The target was a C-type lectin domain-containing protein from Biomphalaria, with this sequence: MKALVCTVCLLLLSIAHSQQINCSWALNNFRKAYFKASSCFNSTTYLLSKEDIFYYPSFGQAMCALAGGYLAEINTKQELDYVKNFVASQGSGFWAVMLGGTDEVQEGKWVNRYSGTPVVPFWYRTEPDDTIHQQNCQCMFKPYSWELGDIACVYNSKQDVGFLCEVESVN

The starting design was a minibinder of 81 residues: MTEKEKKVLKLLIMVAKAGASPEWEIRIEGNYLKIIYKKDKDTQAAIPLDDEEFEYLIEQLREEGYESLADKVAELLRRRP

This is the structural model for those sequences.
Amino acid sequence: MKALVCTVCLLLLSIAHSQQINCSWALNNFRKAYFKASSCFNSTTYLLSKEDIFYYPSFGQAMCALAGGYLAEINTKQELDYVKNFVASQGSGFWAVMLGGTDEVQEGKWVNRYSGTPVVPFWYRTEPDDTIHQQNCQCMFKPYSWELGDIACVYNSKQDVGFLCEVESVN
Amino acid sequence: MTEKEKKVLKLLIMVAKAGASPEWEIRIEGNYLKIIYKKDKDTQAAIPLDDEEFEYLIEQLREEGYESLADKVAELLRRRP
């Protein structure tokens, strides 16, 4: 019993212990390593990318997915006001923050990348103004007090554009 | 520590998360470490690493107890075209 059970039990306990810890702990460590987290708002937590991480804006969708969420999809005025205040409060060096809206499939037809629903048109006073199909990603702009606009989906070597995830809060 | 080592340490948790997640694939293509969502290949991270950075990543994965993942990354590095 003791020698054989200890060997098998230690192997089985090690496997079980690793599995339980990895699922919850790994996700929390990932979020803390790469993001500044908001408080909970209507069962949603927002994650703002950190300034010291180099990535392209298109990279943001993959990072959000690894964090258990997606690029944020702004569906109400209350949500817009909340995320504007959250982003402003972080004092980041970003001049733009990428969101989940895109018109890559058809110019002028903005859809939310994760849900597939139409983007609610909370655009800053100027309409999206890309007539040459080069600015197909929705973002928040610092010079416009974090109001919504469009930006190129791909940047080379710029670290002054961040991205915002939303994740559903549990508990 | 060097800037290369700092870069690799910042990636370590992302690589460990992707390696533990069956819905994600890790690939090495040229000088890029790629972390790809299997259900949607356009959802991917591509990080440029040189050989020194790849070797340090493998070492750090072993140091943190991710032996199987370290072996997988080492094999991917050897097989890259």

The site was a largely hydrophobic, helical surface of the target, with F30 and Y34 in one stretch and F59, Q61, A62, M63, A65 and L66 in another. All structures and effects on binding described here were computed, and none was measured.

In the first helix of the starting binder, I13 and M14 lay against target F30 and Y34, with M14 also reaching target M63, while binder K17 rested on target F30 and L66. The backbones of binder K10 and M14 formed hydrogen bonds with target Y34, and K10 also bonded to the backbone of target D52. From the binder's first strand, W24 covered target A62, A65 and L66. In its third strand, T43 met target Q61 and A62, and binder A45 and I47 lay against target F59.

Each step edited the running best, which at the outset was the starting design. Edit positions refer to the binder throughout.

## Step 1: I to K at position 13

Changing I to K at position 13 left predicted binding about the same, and the edit was not kept. In the first helix, the isoleucine had contacted target F30 and Y34, whereas the lysine lay against target A33 and Y34. Lysine carries its charge at the end of a hydrocarbon stem, which may have replaced enough of the nonpolar contact to make the exchange neutral.

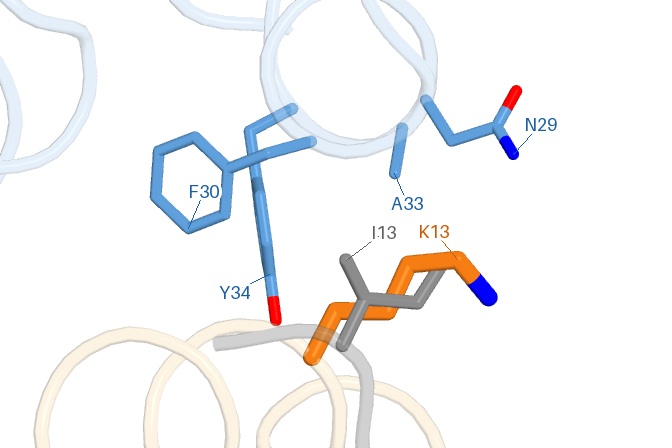
I to K at binder position 13, with the old side chain in gray, the new one in orange, and target N29, F30, A33 and Y34 in blue. Dashes in these pictures mark polar contacts in a single prediction; only those that persist from model to model count as bonds in the text.

## Step 2: Q to I at position 44

The edit of Q to I at position 44 was predicted to weaken binding greatly and was discarded. The glutamine, in the third strand, had only grazed target F59 and A62. With isoleucine there, the binder could not be placed on the target with confidence. So slight an original contact did not explain the loss, although the branched, nonpolar replacement may have disturbed a strand that carried other interface residues.

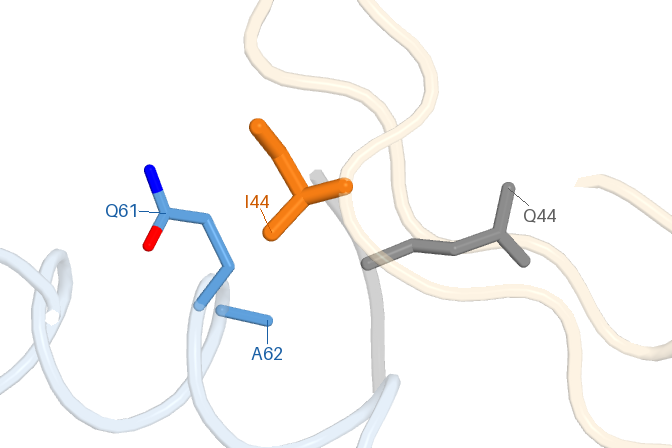
Q to I at binder position 44, shown with target Q61 and A62.

## Step 3: K to R at position 7

With K changed to R at position 7, the design came out ahead in the prediction and became the running best. Neither side chain made a lasting contact with the target from this part of the first helix, and both were positively charged. The binder did shift its position on the target, so the benefit may have been indirect, but no contact of the arginine accounted for it.

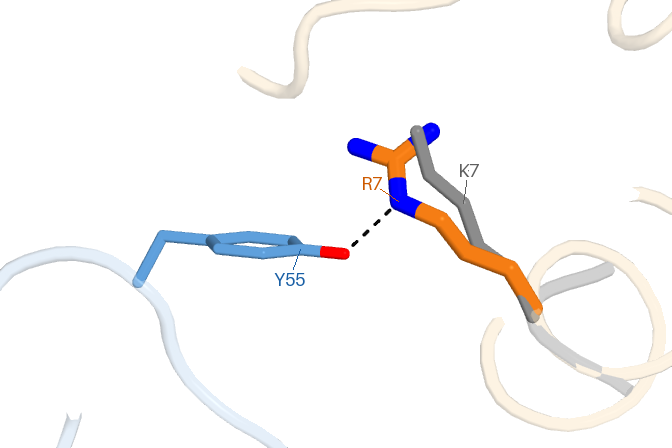
K to R at binder position 7, shown with target Y55.

## Step 4: A to I at position 45

Predicted binding was stronger after the edit of A to I at position 45, which was carried forward. From the third strand, the alanine had reached only target F59. The isoleucine kept that contact and extended to target A62 and M63, suggesting that a larger aliphatic side chain filled hydrophobic space that a methyl group had left open. Binder K17 also gained packing against target A26 and L66, so a closer fit of the first helix may have contributed.

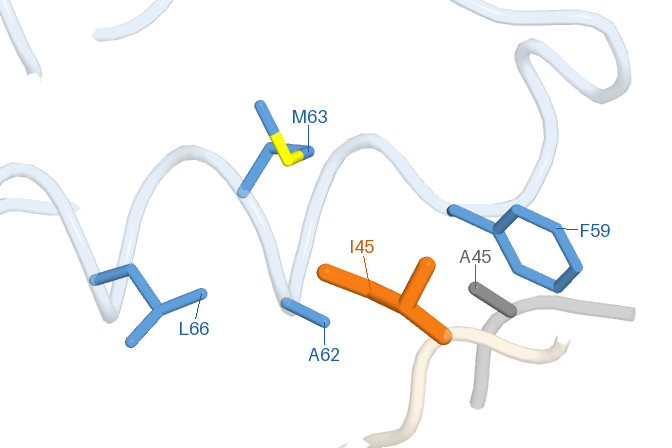
A to I at binder position 45, shown with target F59, A62, M63 and L66.

## Step 5: A to T at position 46

The edit of A to T at position 46 made no appreciable difference to predicted binding, so the alanine stayed. This third-strand residue had brushed target Y56 and F59. Threonine made fuller contact with F59, and binder K17 gained a hydrogen bond to the backbone of target L66. The added contacts brought no predicted advantage, possibly because partly burying a hydroxyl group offset them.

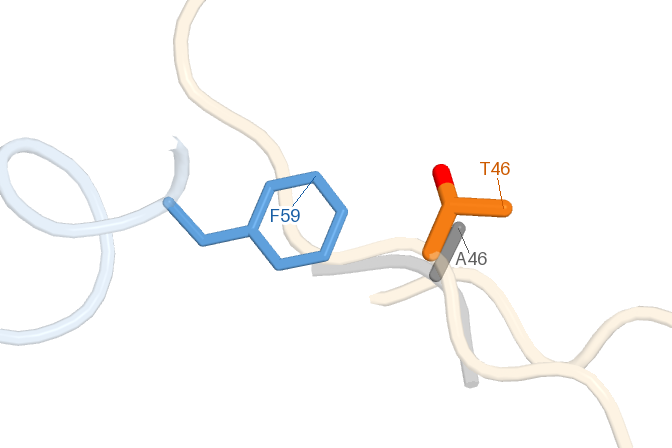
A to T at binder position 46, shown with target F59.

## Step 6: I to P at position 13

Changing I to P at position 13 was predicted to boost binding, and the proline entered the running best. By this stage the isoleucine lay against target N29, A33 and Y34, and the proline retained A33 and Y34. The contacts alone therefore did not explain the gain. Proline lacks a backbone amide hydrogen and usually destabilizes the middle of a helix. Here its compact ring, or a small bend in the helix, may have suited the target surface better than either isoleucine or the lysine tried earlier.

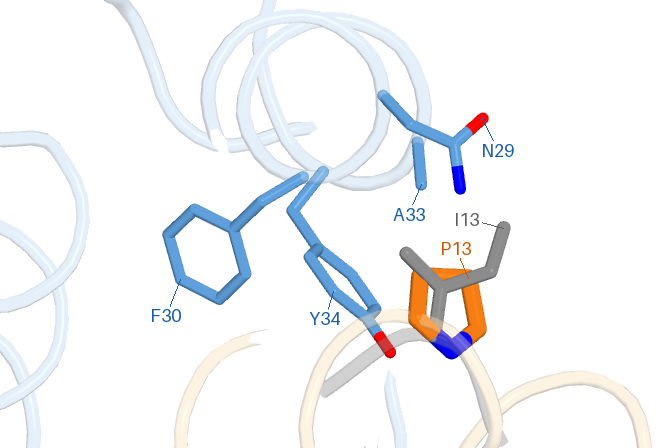
I to P at binder position 13, shown with target N29, F30, A33 and Y34.

## Step 7: G to A at position 19 and T to I at position 43

Two edits made together, G to A at position 19 and T to I at position 43, improved predicted binding, and both were retained. In the first helix, the glycine had made no stable contact with the target. The alanine lightly touched target I21, and the neighbouring binder residue A20 now settled against I21 as well. In the third strand, the threonine had contacted target Q61 and A62 and formed a hydrogen bond with Q61. Isoleucine preserved the packing without that bond.

Alanine favors a helix more than glycine does and may have steadied this segment, while isoleucine offered more nonpolar surface to target A62 and the stem of Q61. Neither edit was tried alone, so the gain could be assigned only to the pair.

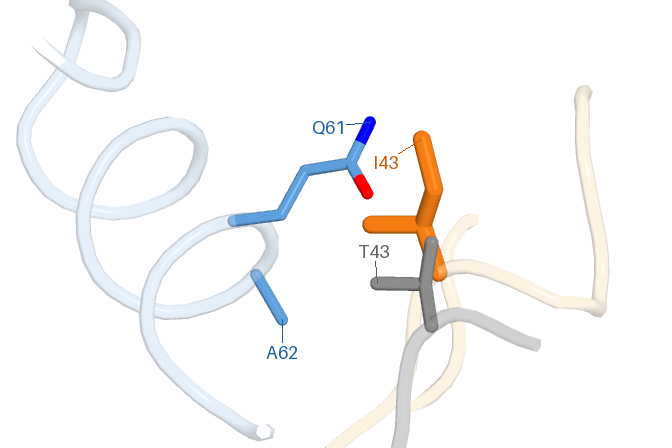
T to I at binder position 43, shown with target Q61 and A62.

## Step 8: S to D at position 21

Predicted binding was essentially unchanged by S to D at position 21, and the edit was dropped. The serine sat in a binder loop and made only glancing contact with target L66, while the aspartate had no consistent partner. A carboxylate has little to offer a leucine side chain, and the contact given up was probably too marginal to matter.

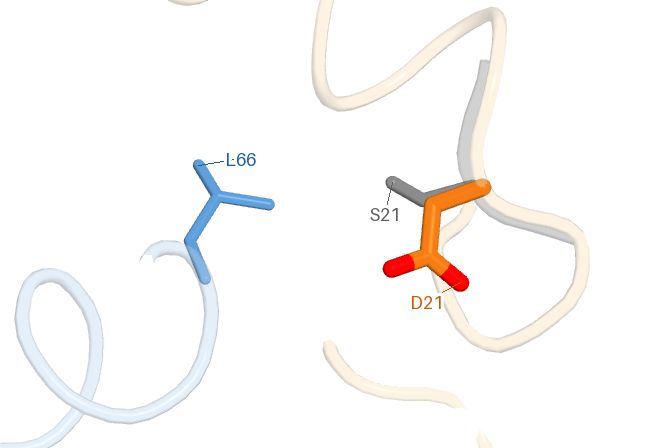
S to D at binder position 21, shown with target L66.

## Step 9: I to V at position 45

The design with I changed to V at position 45 came out level in the prediction, and the running best kept its isoleucine. Valine, shorter by one carbon, still met target F59 and M63 but no longer reached A62. Elsewhere, binder I35 came against target L66 and binder A46 against target F59, which may have compensated. Together with step 4, this suggested that either branched side chain covered the patch better than alanine.

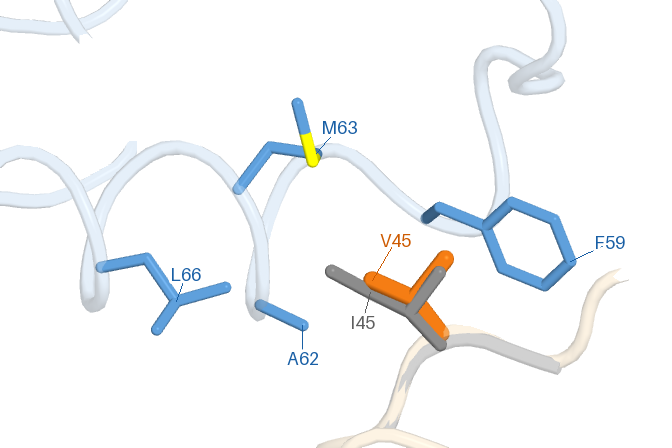
I to V at binder position 45, shown with target F59, A62, M63 and L66.

## Step 10: W to I at position 24

After the edit of W to I at position 24, predicted binding was far weaker, and the tryptophan was retained. Its broad ring had stretched from the first strand across target A62, A65 and L66, whereas isoleucine reached only L66. Binder Y37 picked up contact with target A65, but losses spread to the first helix. Binder P13 came away from target Y34, the backbone of binder M14 lost its hydrogen bond to that tyrosine, and binder K17 lost its bond to the backbone of target L66.

Alanines leave a shallow surface on a helix, which a large, flat ring can cover well. The result suggested that hydrophobic character alone was insufficient here, and that the tryptophan also helped to position the rest of the binder.

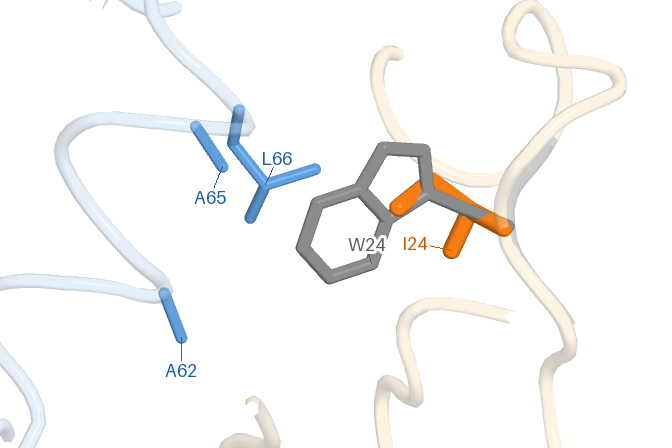
W to I at binder position 24, shown with target A62, A65 and L66.

## Step 11: K to R at position 17

Changing K to R at position 17 was predicted neither to strengthen nor to weaken binding appreciably, so the lysine stayed. From the first helix, both side chains lay along target A26, L27, F30 and L66 and formed a hydrogen bond to the backbone of L66. Each has a long nonpolar stem ending in a hydrogen-bond donor, which probably made them interchangeable.

Changes elsewhere appeared to balance. Binder R7 gained a hydrogen bond to target Y56, binder P48 met the same tyrosine, and binder I35 met target L66. Against this, target Y34 lost its contact with binder P13 and its bond to the backbone of binder M14, and binder W24 left target A62.

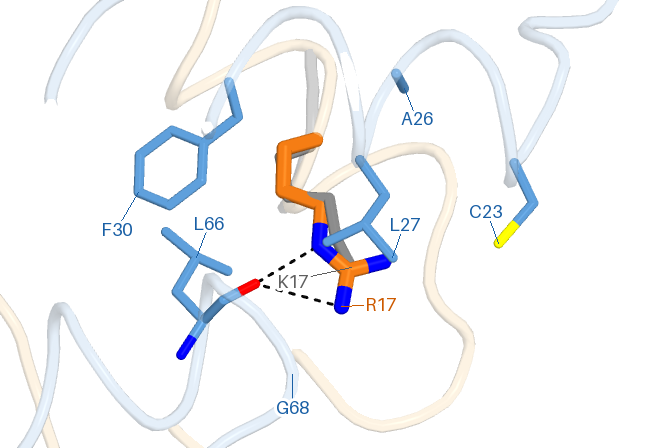
K to R at binder position 17, shown with target C23, A26, L27, F30, L66 and G68.

## Step 12: S to L at position 68

The edit of S to L at position 68 left predicted binding much as it had been and was not adopted. The serine, in the binder's third helix, had skimmed target S18, and the leucine rested against target Q19. These polar loop residues lay outside the main hydrophobic patch and probably offered a leucine little nonpolar surface to bury.

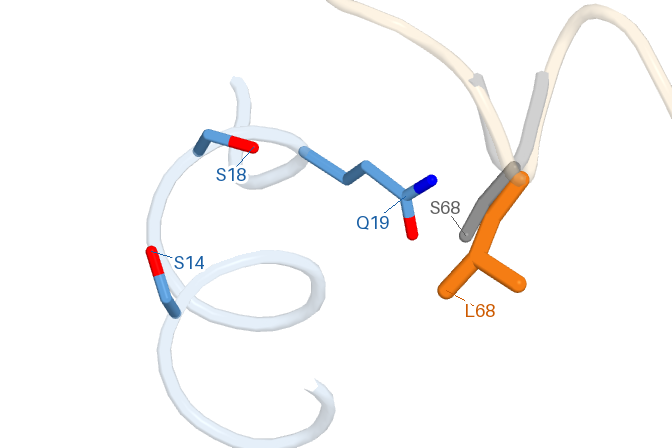
S to L at binder position 68, shown with target S14, S18 and Q19.

## Step 13: R to I at position 7

Predicted binding held steady when R was changed to I at position 7, and the arginine remained in the running best. Neither residue engaged the target in a sustained way. Because an uncharged side chain did about as well, the gain in step 3 was unlikely to have depended on arginine's charge or hydrogen bonding. The contacts left open why lysine had fared less well.

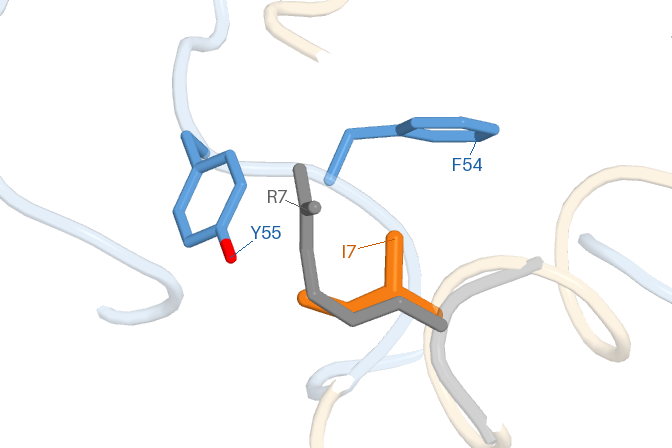
R to I at binder position 7, shown with target F54 and Y55.

## Step 14: Y to W at position 66

With Y changed to W at position 66, the design came out about even in the prediction, and the edit was set aside. The tyrosine, in a binder loop, had lain against target Q19 and I21. Tryptophan kept the I21 contact and exchanged target Q19 for target W25. The larger ring thus seemed to move the contact without improving it, and either aromatic residue served.

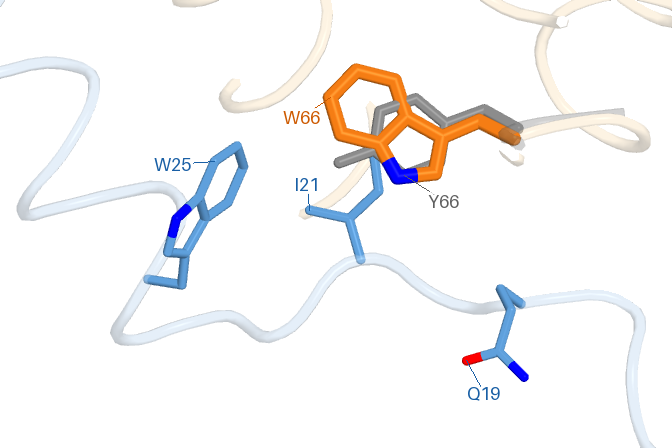
Y to W at binder position 66, shown with target Q19, I21 and W25.

## Step 15: P to K at position 13 and K to A at position 17

The combination of P to K at position 13 and K to A at position 17 was predicted to diminish binding, and neither edit was kept. In the running best, the proline contacted target N29, A33 and Y34, of which the new lysine retained only A33. At position 17, alanine still met target F30 and L66 but lost A26, L27 and the hydrogen bond to the L66 backbone. Binder A20 also parted from target I21.

Shortening residue 17 plausibly removed useful packing and a polar anchor. However, lysine at position 13 had earlier only matched isoleucine, which proline then surpassed, so removing the proline may also have carried a cost. The two effects could not be separated.

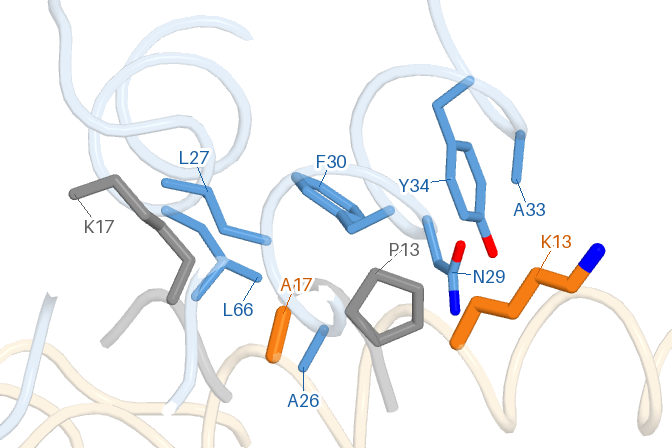
P to K at binder position 13 and K to A at position 17, shown with target A26, L27, N29, F30, A33, Y34 and L66.

## The resulting design

The best design overall was the one reached in step 7: MTEKEKRVLKLLPMVAKAAASPEWEIRIEGNYLKIIYKKDKDIQIAIPLDDEEFEYLIEQLREEGYESLADKVAELLRRRP

It carried K to R at position 7, I to P at position 13, G to A at position 19, T to I at position 43 and A to I at position 45. It came out far ahead of the starting design in the prediction, and its interface was modelled with confidence.

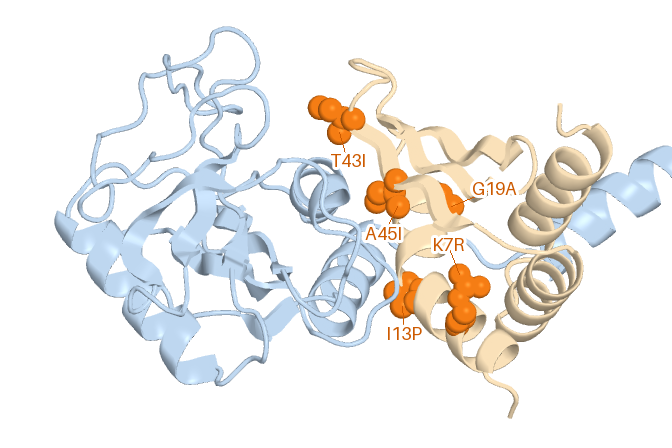
The whole final complex, with the target in pale blue, the binder in pale orange and the side chains that differ from the start as orange spheres.

## What the predictions favored

The predictions favored close, nonpolar coverage of the target surface from F59 to L66. That meant a broad aromatic ring at binder position 24 over target A62, A65 and L66, and isoleucine or valine at position 45 against target F59 and M63. Isoleucine at position 43, beside target Q61 and A62, was favored jointly with alanine at position 19.

On the binder's first helix, the preferred arrangement placed proline at position 13 against target A33 and Y34. Position 17 suited lysine or arginine, long enough to cross target A26, L27 and F30 and to bond with the L66 backbone. Binder K10 and M14 supplied backbone hydrogen bonds to target Y34, M14 also covered target F30 and M63, and binder L11 and I47 met target F54, although none of these positions was varied. Near target I21, binder A20 and an aromatic residue at position 66 completed the interface.

Alternatives tried at binder positions 21, 46 and 68 brought no predicted benefit, even where they added contact. The predictions argued against replacing P13 with lysine while shortening K17 to alanine in the binder's first helix, and most strongly against putting isoleucine in place of either binder W24 or binder Q44, even though that glutamine had scarcely met the target.